An antibody against an AlpA family phage regulatory protein

A tryptophan on a helix, with several arginines nearby, marks the site an antibody Fv meets on this AlpA family phage regulatory protein. All structures and binding effects here are computed rather than measured, with a model scoring each interface.

Target: MAASNDDARPQGGAHLPQTGFIRLTSILAPRGPIPVARSTWWAGVAAGRYPKPVRLGPRITAWRVEDIRALIEKGAG

Starting Fv: VH: EVQLLESGGGLVQPGGSLRLSCAASGFTISSADMSWVRQAPGKGLEWVSAIFSDNGKAYYADSVKGRFTISRDNSKNTLYLQMNSLRAEDTAVYYCVKLQSMDGDSSPNSDESWGRGTTVTVSS VL: QSVLTQPPSVSEAPGQRVTIACSGSSSLISNSLMSWYQQLPGKAPTLLIYYDDMRASGVSDRFSGSKSGTSASLAISGLQSEDEADYYCAAFVPSLRIWVFGGGTKVTVL

Binder residues carry HC or LC, for heavy or light chain, and are numbered sequentially along each chain. Unprefixed residues are the target's. Initially, HC Met102, LC Leu33, LC Tyr51 and LC Pro94 surround the tryptophan, Trp42, while HC Asp103, HC Asp111 and LC Asp52 pair with Arg38, Arg59 and Lys52, respectively. Each mutant is compared with the template, the best design so far.

LC Ser32, in CDR-L1, only grazes Ala46. What does LC p.Ser32Trp do?

Prediction: The mutant is far inferior by the score. No reliable pose emerges, so contacts cannot explain the result, but the large indole may not fit beside the target helix.

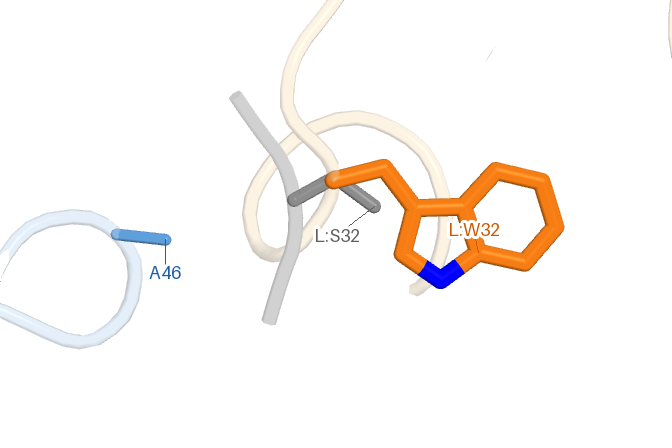
LC p.Ser32Trp near Ala46, with the old side chain gray, the new one orange and the target blue. Throughout, dashed lines are the polar contacts of just the one model drawn; the discussion ignores those that don't recur across predictions.

LC Arg55 hydrogen-bonds through its backbone to the target's own Arg55, and LC Ser95 brushes Ala43. How does LC p.Arg55Tyr/p.Ser95Asp fare?

Prediction: The score falls far below the template's. The complex cannot be placed with confidence, and neither substitution can be blamed individually.

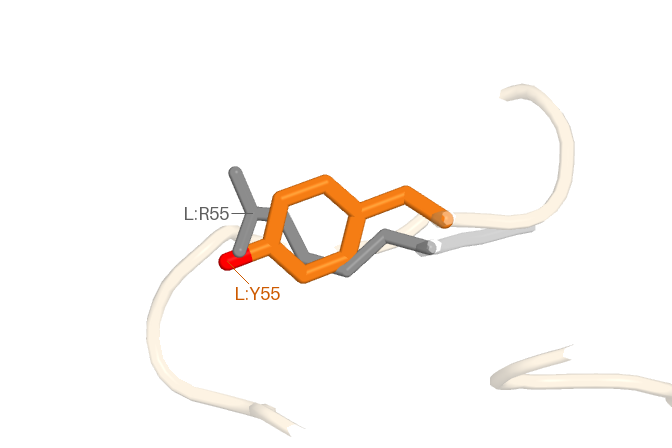
LC p.Arg55Tyr, with no target residue close enough to draw.

LC Met54, in CDR-L2, lies against Pro53, Val54 and Arg55. What follows from LC p.Met54Phe?

Prediction: This mutant is superior by the score and becomes the template. The ring keeps those contacts and reaches Thr61, suggesting that a flat, rigid side chain covers this strand surface better. CDR-H3 gains contacts with Arg23, Leu24 and Arg59, although hydrogen bonds to Trp42 and Arg55 are lost.

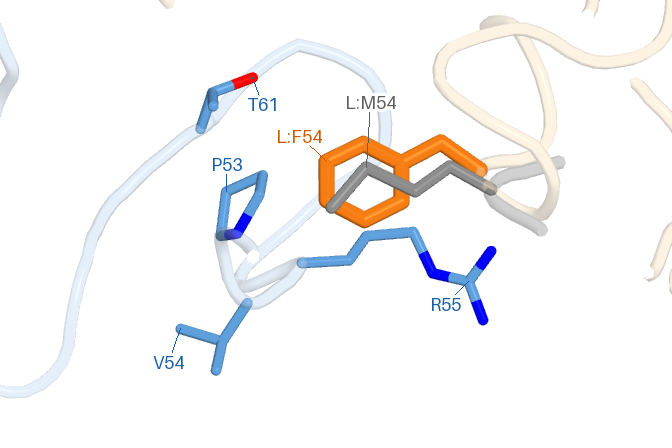
LC p.Met54Phe with Pro53, Val54, Arg55 and Thr61.

HC Asp103, in CDR-H3, touches Leu24 and forms a salt bridge with Arg38. What happens with HC p.Asp103Phe?

Prediction: The score is about the same, and the template stands. The phenylalanine rests against Arg38, Ser39 and Trp42, and its backbone bonds to Arg38. That packing may just offset the loss of two salt bridges, its own and the one from HC Asp111 to Arg59.

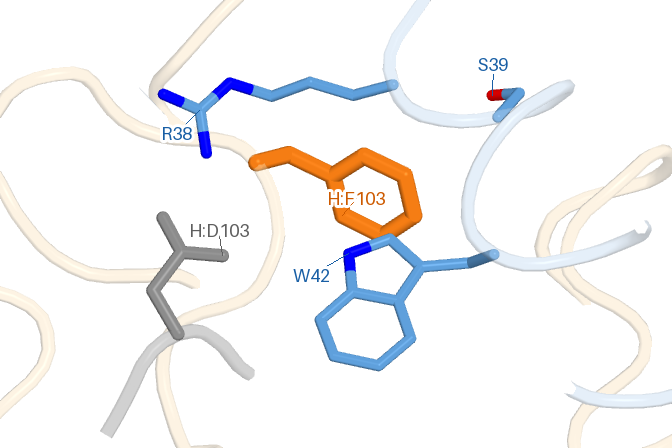
HC p.Asp103Phe with Arg38, Ser39 and Trp42, the old binder laid onto the new pose.

Back at LC Ser32, with its faint touch on Ala46, what about LC p.Ser32Ile?

Prediction: Isoleucine is far inferior by the score, again without a dependable pose. Both replacements are larger and more hydrophobic than serine, so the position may need smallness, polarity or both.

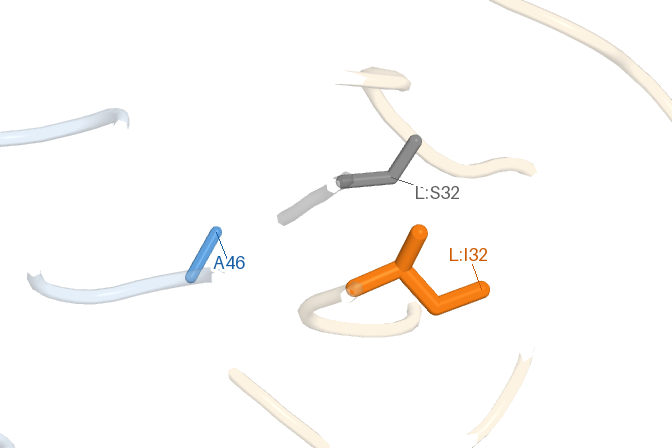
LC p.Ser32Ile near Ala46.

HC Asn109, in CDR-H3, has no lasting contact with the target. Does HC p.Asn109Asp matter?

Prediction: The score hardly moves, and the substitution is set aside. The aspartate finds no steady partner either. Elsewhere, contacts with Arg38 and Trp42 appear while some with Leu24 and Arg59 disappear, perhaps an even trade.

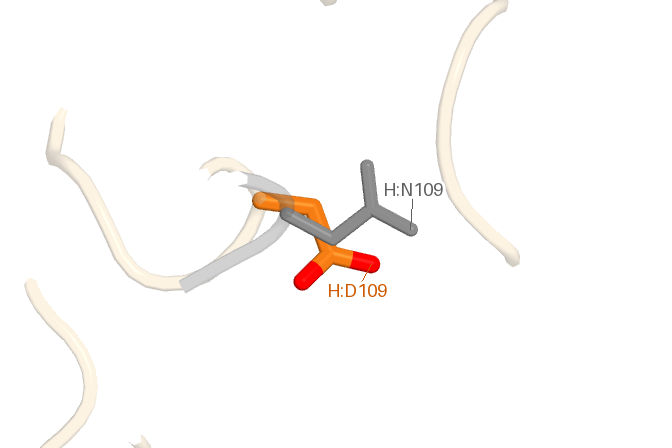
HC p.Asn109Asp, with no target residue close enough to draw.

The backbone of HC Ser107 hydrogen-bonds to Arg59. What comes of HC p.Ser107Asp?

Prediction: Mutant and template are comparable by the score, so the template remains. The aspartate only skims Arg59. An acid near an arginine apparently adds little unless the loop positions them to pair.

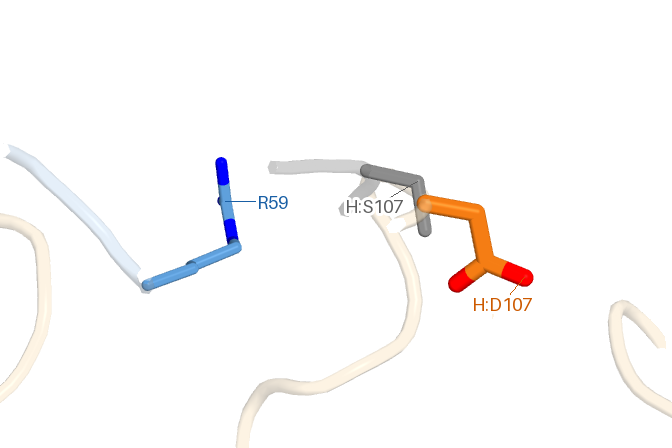
HC p.Ser107Asp near Arg59.

HC Ser110 makes only glancing contact with Arg59. Where does HC p.Ser110Asp leave the design?

Prediction: It is level with the template, which is kept. The new acid has no consistent target contact, so its charge probably goes unused.

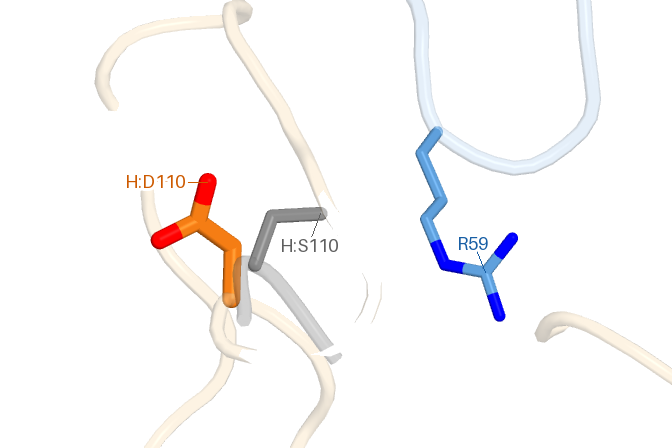
HC p.Ser110Asp near Arg59.

HC Asp103 still touches Leu24 and pairs with Arg38. What does the longer acid of HC p.Asp103Glu change?

Prediction: By the score, very little, and it is not adopted. Glutamate preserves both contacts and adds a backbone hydrogen bond to Arg23. The salt bridge seems to tolerate either length.

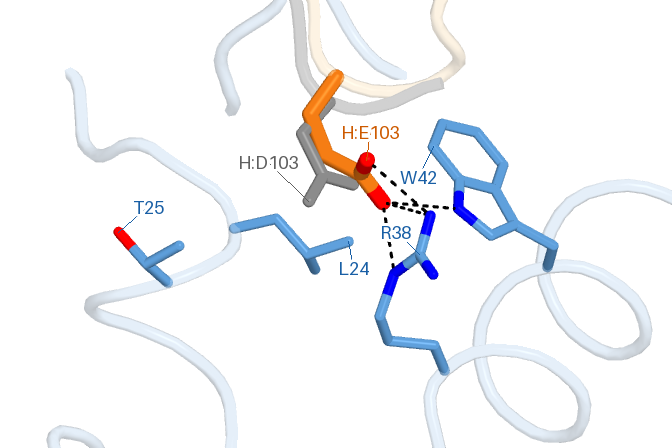
HC p.Asp103Glu with Leu24, Thr25, Arg38 and Trp42.

In the template, LC Ser57 of CDR-L2 leans on Arg59 and hydrogen-bonds to it. How does LC p.Ser57Gln compare?

Prediction: The two are roughly equivalent by the score, and serine stays. Glutamine keeps the packing without the hydrogen bond, and LC Phe54 loses touch with Thr61. Neither contact appears decisive.

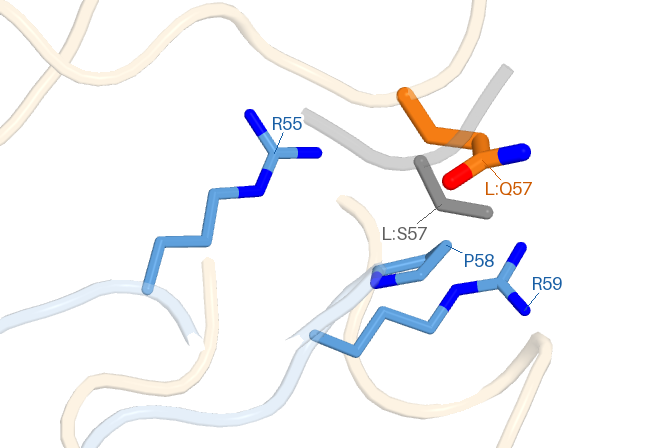
LC p.Ser57Gln with the target's Arg55, Pro58 and Arg59.

HC Asp105 shares a backbone-to-backbone hydrogen bond with Arg59. What is the effect of HC p.Asp105Lys?

Prediction: The mutant is inferior by the score and is dropped. Lysine barely reaches Arg23 and Arg59, the backbone bond is gone, and HC Asp103 loses its salt bridge to Arg38. A positive charge among these arginines plausibly pushes the loop out of place.

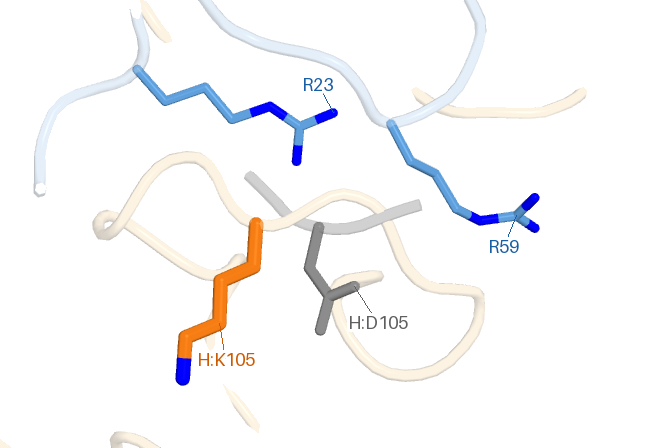
HC p.Asp105Lys with Arg23 and Arg59.

HC Asp103 contacts Leu24 and Arg38, while HC Asn109 has no steady partner. What happens when both change, in HC p.Asp103Phe/p.Asn109Asp?

Prediction: The pair is superior by the score and becomes the template, though neither substitution helped alone. HC Phe103 settles against Arg38, Ser39 and Trp42, and HC Asp109 just grazes Arg59. The backbones of HC Met102 and HC Gly104 now bond to Trp42 and Arg38, respectively, while backbone bonds to Arg23 and Arg59 vanish. One possibility is that the new acid restores the loop's negative charge, letting the ring's packing pay off.

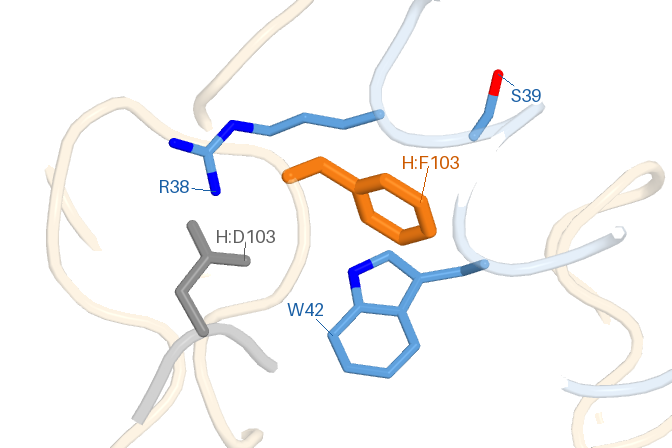
HC p.Asp103Phe with Arg38, Ser39 and Trp42, the old binder laid onto the new pose.

In this template, HC Ser107 lightly touches Arg23 and Arg59. What does HC p.Ser107Asp do here?

Prediction: The score now finds it superior, and it is carried forward. The aspartate forms a salt bridge with Arg23 and hydrogen-bonds to Thr25 and to the backbone of Leu24 and Thr25. HC Pro108 comes to rest on Leu24 and Trp42, and the backbone of HC Ser106 bonds to Arg38. Carboxylates suit the exposed backbone NH groups at the start of a helix. Since this substitution was neutral earlier, the altered loop probably brings that spot within reach.

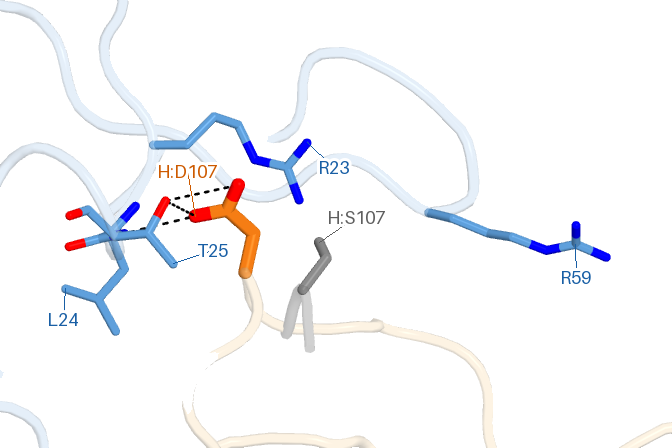
HC p.Ser107Asp with Arg23, Leu24, Thr25 and Arg59.

LC Ser30 bonds backbone to backbone with Ala47, and LC Tyr51 lies against Trp42 and Thr61. What is the verdict on LC p.Ser30Thr/p.Tyr51Phe?

Prediction: The score is essentially unchanged, as is the template. Threonine keeps the bond and adds packing against Ala47, while phenylalanine retains both of tyrosine's contacts. The ring, rather than its hydroxyl, seems to do the work.

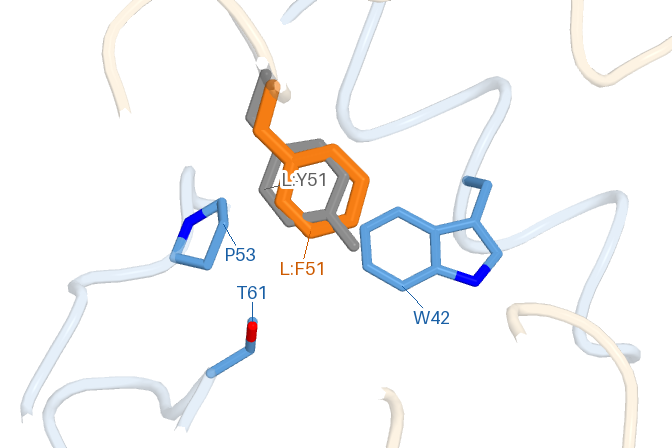
LC p.Tyr51Phe with Trp42, Pro53 and Thr61.

HC Ser53, in CDR-H2, has no regular target contact, and LC Arg97, in CDR-L3, brushes Ser39. How does HC p.Ser53Thr/LC p.Arg97Tyr turn out?

Prediction: It is inferior by the score and is discarded. The threonine makes no steady contact, and the tyrosine presses against Ser39. HC Met102 no longer packs against Trp42, and HC Gly104 and HC Ser106 lose their bonds to Arg38, though HC Phe103 gains one. Disturbance of CDR-H3 may explain the decline, but either substitution could be responsible.

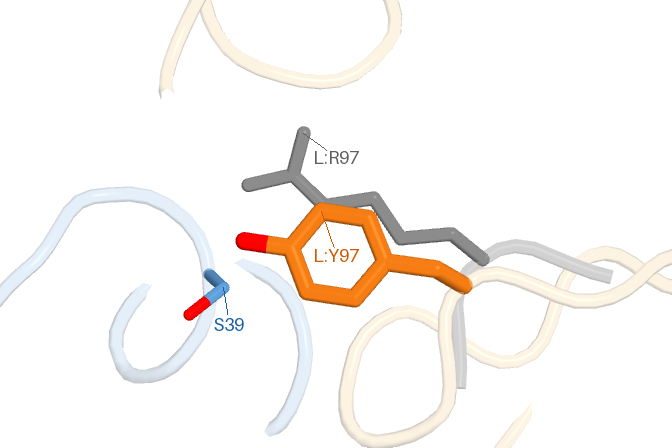
LC p.Arg97Tyr near Ser39.

The best design overall carries HC p.Asp103Phe/p.Ser107Asp/p.Asn109Asp and LC p.Met54Phe. It is far superior to the starting Fv by the score, and its predicted interface is moderately confident.

Final Fv: VH: EVQLLESGGGLVQPGGSLRLSCAASGFTISSADMSWVRQAPGKGLEWVSAIFSDNGKAYYADSVKGRFTISRDNSKNTLYLQMNSLRAEDTAVYYCVKLQSMFGDSDPDSDESWGRGTTVTVSS VL: QSVLTQPPSVSEAPGQRVTIACSGSSSLISNSLMSWYQQLPGKAPTLLIYYDDFRASGVSDRFSGSKSGTSASLAISGLQSEDEADYYCAAFVPSLRIWVFGGGTKVTVL

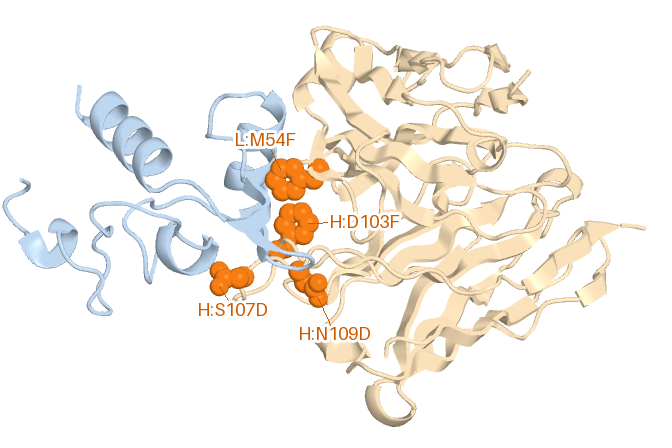
The final complex, with the target pale blue, the binder pale orange and side chains that differ from the start as orange spheres.

What, then, does this target want? The predictions favor nonpolar and aromatic packing around Trp42, supplied by HC Met102, HC Phe103, HC Pro108, LC Leu33, LC Pro94 and a ring at LC position 51. They also favor phenylalanine at LC position 54, across Pro53, Val54 and Arg55.

Around that core, they favor precisely placed acids. HC Asp107 engages Arg23 and Thr25, but its advantage appears only with HC Phe103 and HC Asp109 together in place. HC Asp111 and LC Asp52 pair with Arg59 and Lys52, though neither was varied. Backbone bonds from CDR-H3 to Arg38 and Trp42 complete the modelled fit.

The predictions disfavor large hydrophobic residues at LC position 32, lysine at HC position 105, and the pairs LC p.Arg55Tyr/p.Ser95Asp and HC p.Ser53Thr/LC p.Arg97Tyr. Adding an acid near the arginines is not enough by itself, because its predicted value depends on the rest of the loop.